# An antibody Fv against a Fusobacteriaceae DNA polymerase beta domain

The target, a region of a DNA polymerase beta domain protein from Fusobacteriaceae: MTLETFKNILIAENIFEKYKIDKIGIFGSTARGEDGKDIDVLVEDTDYKKWINLKKEFEEKTNISLDIMIEKYANPIVLMRAKKEIVYVTKYS

The starting Fv, numbered sequentially along each chain: VH: EVQLEESGPELVRPGTSVKISCKASGYTFTDYIMGWVKQRPGHGFEWIGDIYPGSGLITNNEKFRGKAILTADTSSSTAYMQLSSLTSEDSAVYFCARSKLNDEDEEYWGQGTSVTVSS VL: DIVLTQAAFSNPVTLGASASISCRSSKSLLKSNSETRFYWYLQKPGQSPQLLIYQISNRYSGAPDRFSGSGSGTDFTLRISRVEAEDVGVYYCAQEYDGPRTFGGGTKLEIK

A model of the two together, with the target as the first chain:
Amino acid sequence: MTLETFKNILIAENIFEKYKIDKIGIFGSTARGEDGKDIDVLVEDTDYKKWINLKKEFEEKTNISLDIMIEKYANPIVLMRAKKEIVYVTKYS
Amino acid sequence: EVQLEESGPELVRPGTSVKISCKASGYTFTDYIMGWVKQRPGHGFEWIGDIYPGSGLITNNEKFRGKAILTADTSSSTAYMQLSSLTSEDSAVYFCARSKLNDEDEEYWGQGTSVTVSS
Amino acid sequence: DIVLTQAAFSNPVTLGASASISCRSSKSLLKSNSETRFYWYLQKPGQSPQLLIYQISNRYSGAPDRFSGSGSGTDFTLRISRVEAEDVGVYYCAQEYDGPRTFGGGTKLEIK
Repeated sequence: MTLETFKNILIAENIFEKYKIDKIGIFGSTARGEDGKDIDVLVEDTDYKKWINLKKEFEEKTNISLDIMIEKYANPIVLMRAKKEIVYVTKYS
Repeated sequence: EVQLEESGPELVRPGTSVKISCKASGYTFTDYIMGWVKQRPGHGFEWIGDIYPGSGLITNNEKFRGKAILTADTSSSTAYMQLSSLTSEDSAVYFCARSKLNDEDEEYWGQGTSVTVSS
Repeated sequence: DIVLTQAAFSNPVTLGASASISCRSSKSLLKSNSETRFYWYLQKPGQSPQLLIYQISNRYSGAPDRFSGSGSGTDFTLRISRVEAEDVGVYYCAQEYDGPRTFGGGTKLEIK
């Protein structure tokens, strides 16, 4: 799944409003413009139960793996690498 | 019948590590949250962190970052907690606790694992 | 972090009387969408904690109907009508506002 397809699905399914998300950070191969079966995302909200529910909904609808990293709980080295390539998506962009 | 069976008591030396287990049965292990809780006499309860075995998502209380490592083995329906760099302050009873993802009306606790750090 | 404060002991009660246990939060636990993740637990001697009340006032299905919870914002109360010998133990309040669950220090129920 490409970055543009991912963004279009989030908007079409009203994910930003449903889960009260201001922005989602995308990193890894999807952020580099690759088409794959895994999407790596960085989120800020520490309410991990909402992220588990988002992961389940997205994977059921698309059959694409959504790998969620919560910034506060992330390994610092992994986080630093992710932030170097991160692309943020919002409901407006 | 939901059961959480924790590993037996541990007597360990300072500066070492210990890994305790929580074997789950009577439910679908990957559909529920597994939490870990510390109880010391006179200090009440401290929530250490949670793991959702279905996705591997982990949240740790900041106080336990670097102290406690949570893992889960879905093939054996067993959650693990490893405590590192043990000190006398780590002497406690440690519980695993299963919670529902989307409801709060039910919570099961293991019997507790006593860890004693002694020189 | 949000601190929950409980007295270490309840006023002693006779069997069959009512008891009340208070818990005060250092921060209002009111949230958008009105659900408050606030709990009461009982730890009987030599046992694991057991959930009694969730969302301030909802009884866990296995909890006796003589337990009731109330409160809002910063002040919360567990009421036990018709106290029985099996109710002896330490009662803990707990909250999960937006971080890890935190617990009060516990209130020991005393029977005369």

The site centred on a target helix bearing Y48, K49, I52, N53 and K55, flanked by I70, K72 and Y73. The heavy-chain loops covered the helix, and the light chain lay toward target T46 and D47. All structures and binding changes here were computed from predicted interfaces, and none was measured. Each design was built on and compared with the template, meaning the best design up to that point.

## The heavy-chain loops on the helix

The first design was heavy-chain Y52R + L101Y. Y52 had rested on target I52, and L101 on target K49, I52 and N53. Computed binding went down sharply. The variant could not be placed reliably, but trading two hydrophobic contacts for a charge and a bulkier ring may have spoiled the fit over I52.

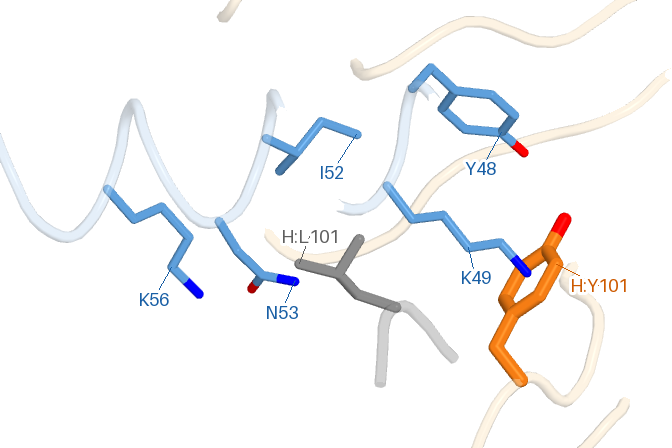
Heavy-chain L101Y overlaid on the earlier pose near target K49, I52 and N53, with the old side chain gray, the new one orange and target residues blue. Here and below, any dashes link polar atoms that lie close in one sampled model; the description keeps to bonds found in a majority of the models.

Heavy-chain I33S + Y52F changed the isoleucine lying against target Y48 and K49 and the tyrosine on target I52. Computed binding went down, and the pose was uncertain. Serine offers little packing surface and phenylalanine lacks the hydroxyl, so either loss could have mattered.

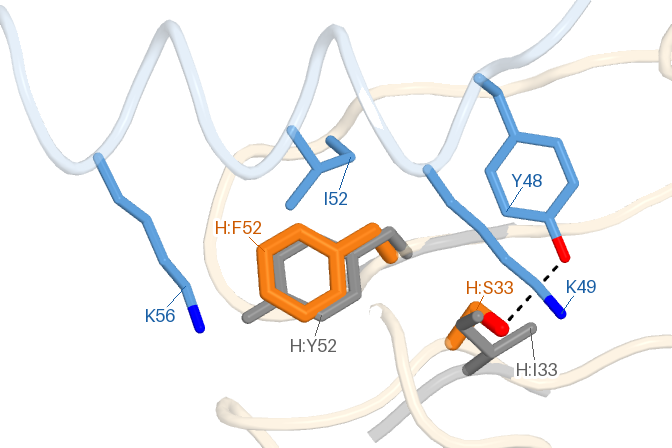
Heavy-chain I33S + Y52F with target Y48, K49, I52 and K56.

Next came heavy-chain T59E + L101N, where T59 had touched target Y48 and Y73, and L101 the helix around I52. The drop in computed binding was large. No dependable pose emerged, though both swaps put strongly polar groups where burial would probably be costly.

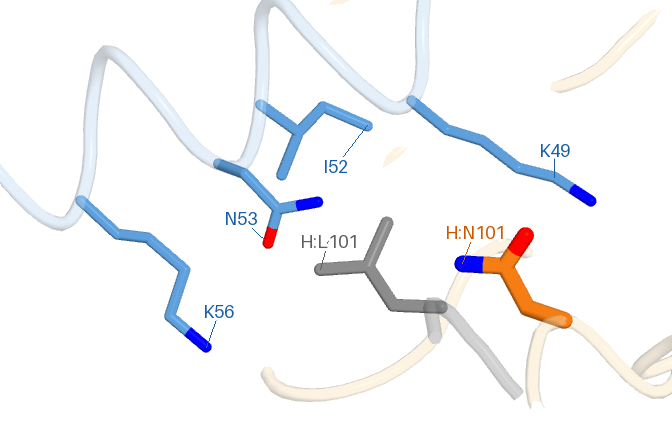
Heavy-chain L101N overlaid on the earlier pose beside target K49, I52 and N53.

Heavy-chain D50W + L57N replaced an aspartate hydrogen-bonded to target Y48 and a leucine spanning target I52 and I70. Computed binding fell. The geometry was unresolved; tryptophan might have crowded Y48, and asparagine is a poor partner for isoleucines.

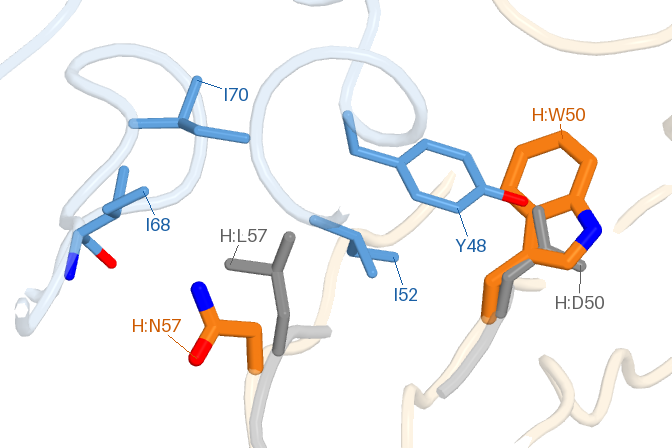
Heavy-chain D50W + L57N overlaid on the earlier pose with target Y48, I52 and I70.

Heavy-chain I33K + light-chain N33E altered the contact with target Y48 and K49 and an asparagine that only grazed target K20. Computed binding went far down, with no trustworthy pose. A lysine beside K49 could have been repelled, outweighing any attraction between the glutamate and K20.

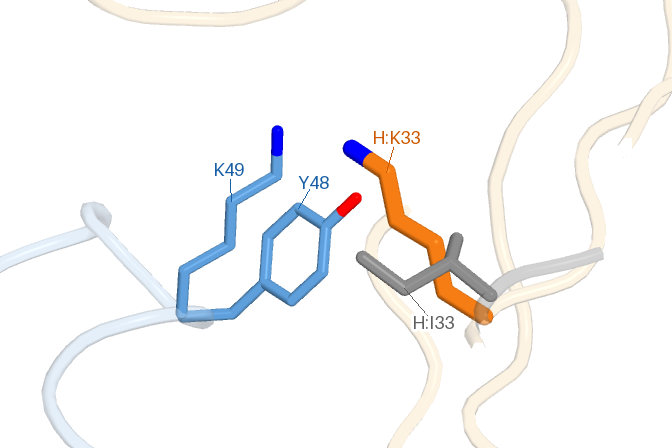
Heavy-chain I33K overlaid on the earlier pose next to target Y48 and K49.

In heavy-chain I33L + S55R, the isoleucine on target Y48 and K49 changed along with a serine touching target K55. This lowered computed binding and left the placement unclear. Arginine would face a like charge, although leucine's different branching might also have hurt.

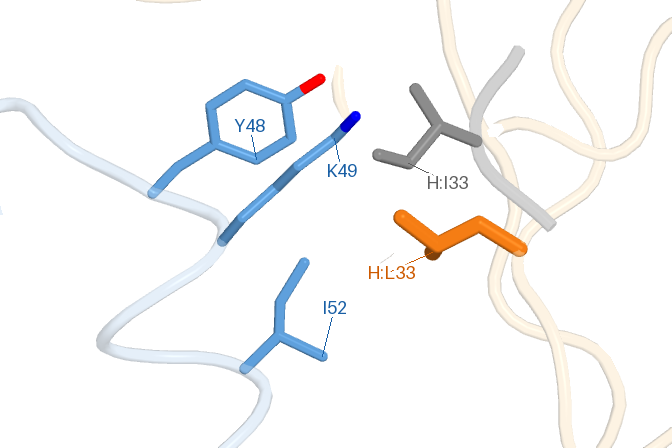
Heavy-chain I33L with target Y48, K49 and I52.

Heavy-chain D50S + S55P revisited the partners of target Y48 and K55. Computed binding dropped steeply, again without a reliable pose. Proline may have distorted CDR-H2, but the serine's share could not be separated.

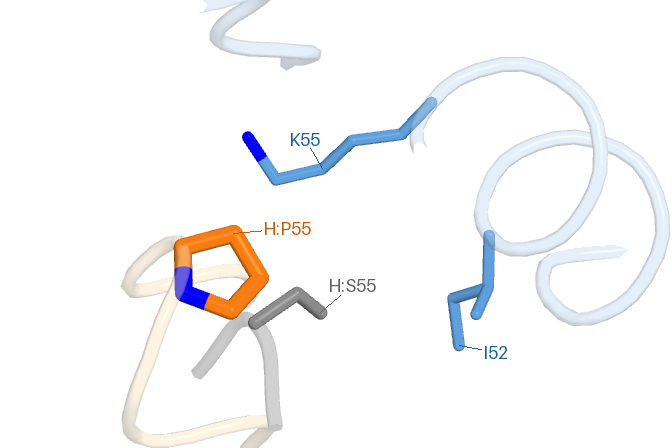
Heavy-chain S55P beside target I52 and K55.

## The light-chain edge and CDR-H3

Light-chain R37Y swapped an arginine that just brushed target D47 and K49. Alone, it sent computed binding a long way down. No convincing pose was found, and such faint contacts hardly explained the loss, though the charge near D47 may have mattered.

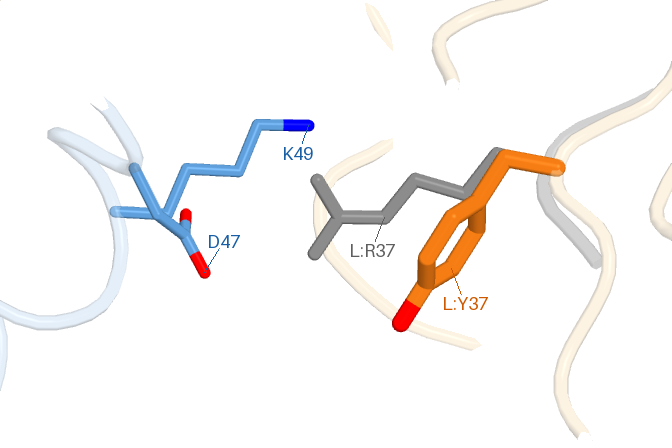
Light-chain R37Y overlaid on the earlier pose near target D47 and K49.

Heavy-chain K100L + light-chain G99D changed two residues with no consistent target contact. Computed binding went up, and this design became the template. Light-chain D99 formed a salt bridge with target K72 and a hydrogen bond to Y73, while the backbone of heavy-chain L100 bonded to target K49. Light-chain R101 gained a hydrogen bond to target Y48, although those from heavy-chain R65 to target K72 and light-chain D98 to target T46 were lost. Adding an acid and removing a lysine both plausibly suited this lysine-rich surface.

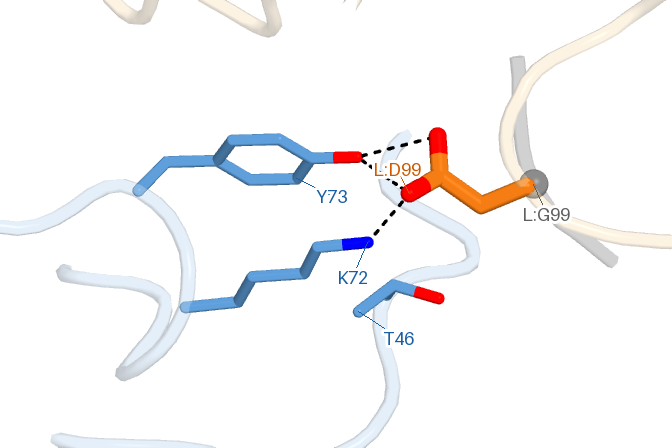
Light-chain G99D with target T46, K72 and Y73.

## CDR-H2, the tyrosines and the strand

Heavy-chain T59N changed only the threonine against target Y48 and Y73. Computed binding went down heavily, and the pose became uncertain. The two rings probably favored threonine's methyl group over a polar amide.

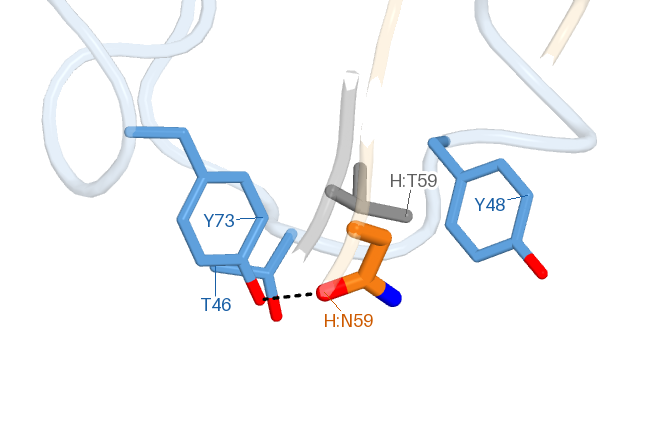
Heavy-chain T59N with target T46, Y48 and Y73.

Heavy-chain S55Q lengthened the residue touching target K55. Computed binding rose substantially, and the swap joined the template. Glutamine kept that contact, reached target D67 and I68, and hydrogen-bonded to the I68 backbone. A longer neutral side chain apparently could engage the strand without being repelled by either the lysine or the aspartate.

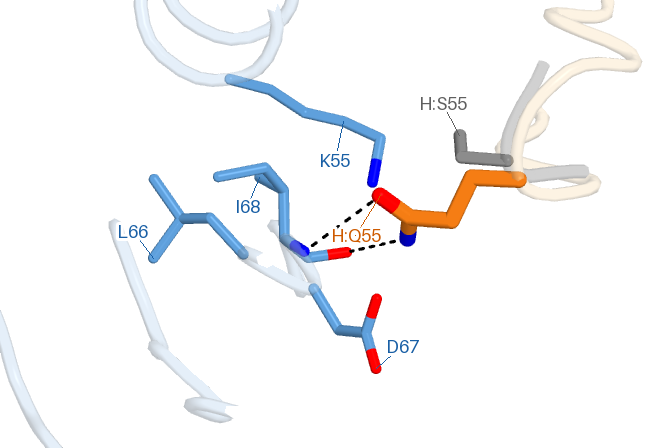
Heavy-chain S55Q with target K55, L66, D67 and I68.

In heavy-chain I33Y + T59Y, the old isoleucine had by now been touching target Y48, K49 and I52, and the threonine Y48 and Y73. The result was a large fall in computed binding. Both rings found contacts, Y33 bonding to the target Y48 backbone and Y59 reaching target I70. However, heavy-chain Q55 lost its hold on target I68 and heavy-chain L57 left I70, suggesting that the added bulk displaced CDR-H2.

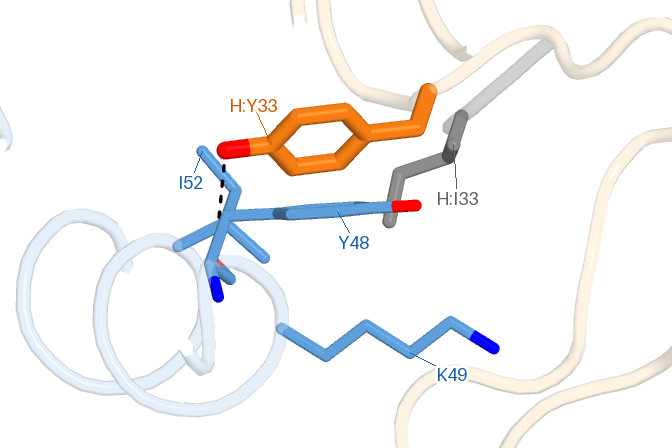
Heavy-chain I33Y with target Y48, K49 and I52.

Heavy-chain D50T + T59A changed two neighbors of target Y48, one hydrogen-bonded to it and the other also touching Y73. Computed binding went up, and both swaps entered the template. The new residues preserved those contacts, and light-chain E96 gained a hydrogen bond to target Y48. Heavy-chain I33 and Q55 shed some packing, and light-chain R37 came close to the like charge of target K49. Compact, uncharged residues may have seated Y48 better, though neither swap could be credited alone.

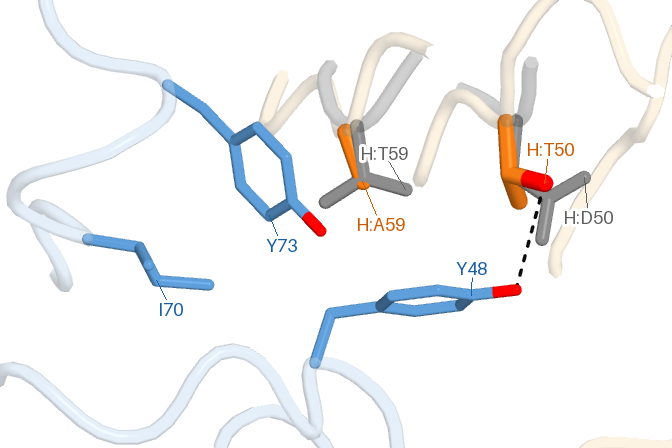
Heavy-chain D50T + T59A with target Y48, I70 and Y73.

## The charged rim and the central packing

Heavy-chain N102D + light-chain R37P replaced an asparagine hydrogen-bonded to target N53 and an arginine that now lay along target K49 and formed a salt bridge with D47. Computed binding declined. The aspartate scarcely reached N53, the proline made no lasting contact, and light-chain E96 lost its bond to target Y48. New contacts from heavy-chain W47 and the L101 backbone evidently did not repay those polar losses.

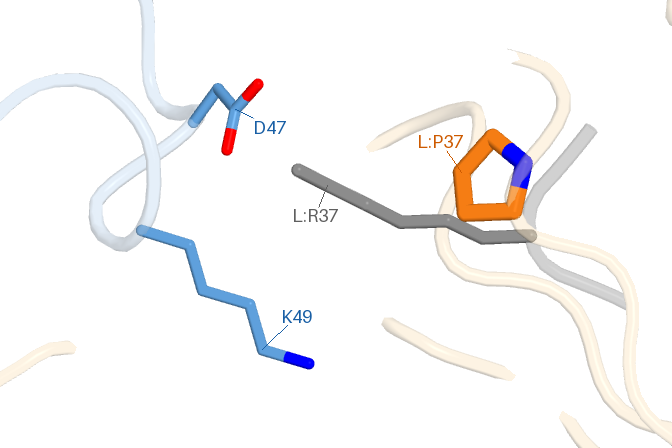
Light-chain R37P with target D47 and K49.

Heavy-chain Q55E + L100Y changed the glutamine that touched target K55 and D67 and bonded to I68, plus the leucine whose backbone bonded to target K49. Computed binding went down sharply. Y100 kept its backbone bond. E55 gained a salt bridge to target K55 but sat near the negative D67 and, lacking an amide donor, lost the I68 bond. That trade probably hurt, although the tyrosine may have contributed, and light-chain E96 again let go of target Y48.

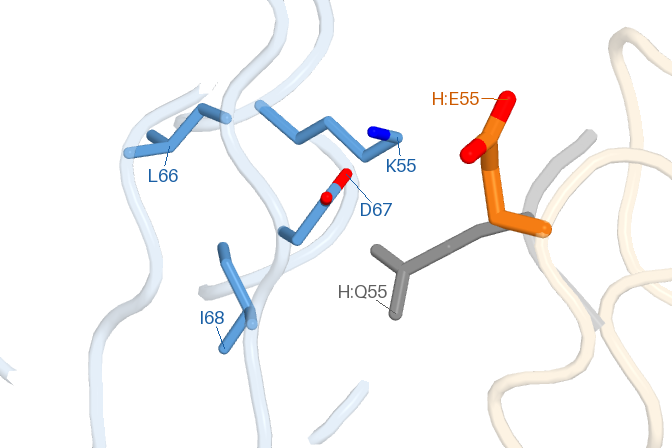
Heavy-chain Q55E with target K55, D67 and I68.

Heavy-chain L101Y + light-chain N33Q altered the leucine on target K49 and I52 and the asparagine now resting on target K20. Computed binding fell a long way. Glutamine still touched K20, whereas tyrosine gave up the leucine's packing and made only a backbone hydrogen bond to K49. The lost hydrophobic contact was the likelier cause, consistent with both earlier designs that removed this leucine.

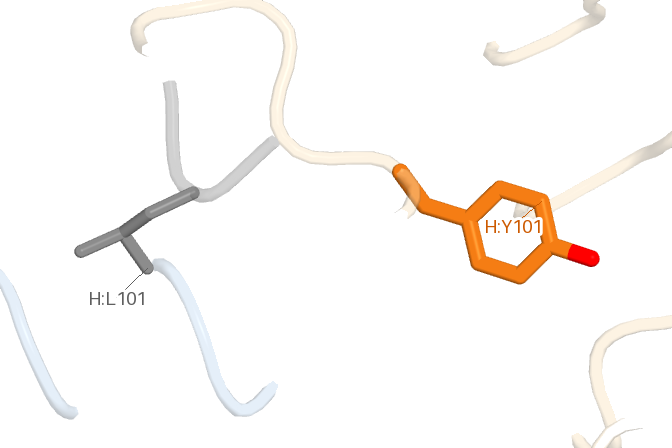
Heavy-chain L101Y, with the old binder overlaid on the new pose and no target residue near enough to be drawn.

Heavy-chain A59M enlarged the alanine against target Y48 and Y73. Computed binding held about level, so the template kept alanine. Methionine touched both rings and heavy-chain Q55 regained packing on target I68, but heavy-chain L57 lost target I70 and light-chain E96 its bond to Y48. A flexible nonpolar chain seemed tolerated without adding anything overall.

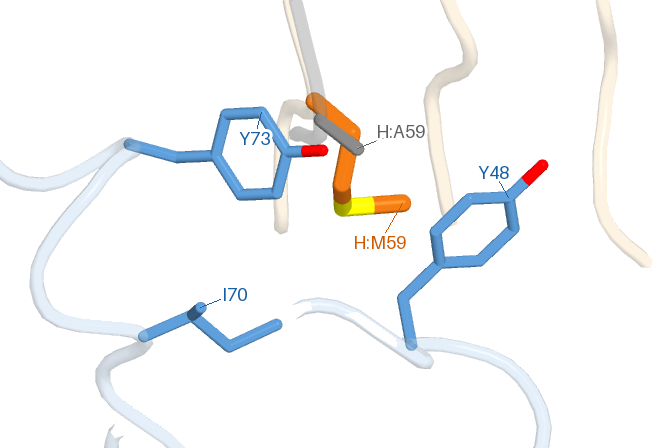
Heavy-chain A59M with target Y48, I70 and Y73.

## The whole interface

The best design carried heavy-chain D50T + S55Q + T59A + K100L and light-chain G99D. Its computed binding was far above that of the start, and its interface was predicted with confidence.

Its sequence: VH: EVQLEESGPELVRPGTSVKISCKASGYTFTDYIMGWVKQRPGHGFEWIGTIYPGQGLIANNEKFRGKAILTADTSSSTAYMQLSSLTSEDSAVYFCARSLLNDEDEEYWGQGTSVTVSS VL: DIVLTQAAFSNPVTLGASASISCRSSKSLLKSNSETRFYWYLQKPGQSPQLLIYQISNRYSGAPDRFSGSGSGTDFTLRISRVEAEDVGVYYCAQEYDDPRTFGGGTKLEIK

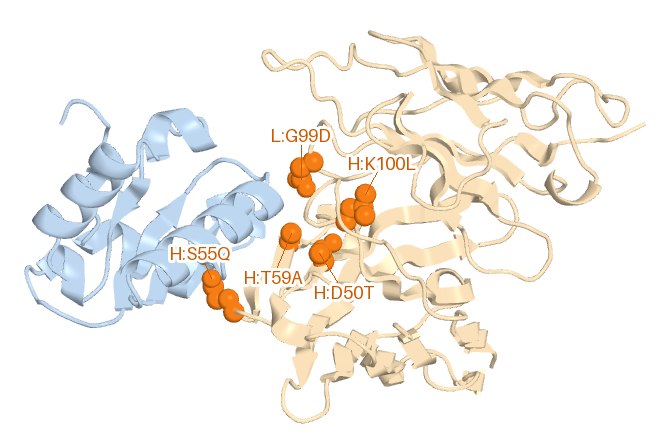
The final complex, with the target pale blue, the binder pale orange and side chains that differ from the start as orange spheres.

The predictions favored a hydrophobic center, with heavy-chain Y52, L57 and L101 covering target I52, and heavy-chain I33 against K49. Around target Y48 they favored compact residues: a hydrogen-bonding threonine at heavy-chain 50 and a nonpolar side chain at 59, where alanine sufficed. The clearest single gain came from neutral glutamine at heavy-chain 55, reaching the target I68 backbone.

At the rim, the favored design matched charges locally, pairing light-chain D99 with target K72, light-chain E96 with K49 and light-chain R37 with D47. Heavy-chain N102 bonded to target N53, and heavy-chain 100 was uncharged.

The predictions argued most directly against asparagine at heavy-chain 59 and tyrosine at light-chain 37. Paired swaps also cautioned against extra rings around target Y48, replacing heavy-chain I33 or L101, and charge or proline at heavy-chain 55.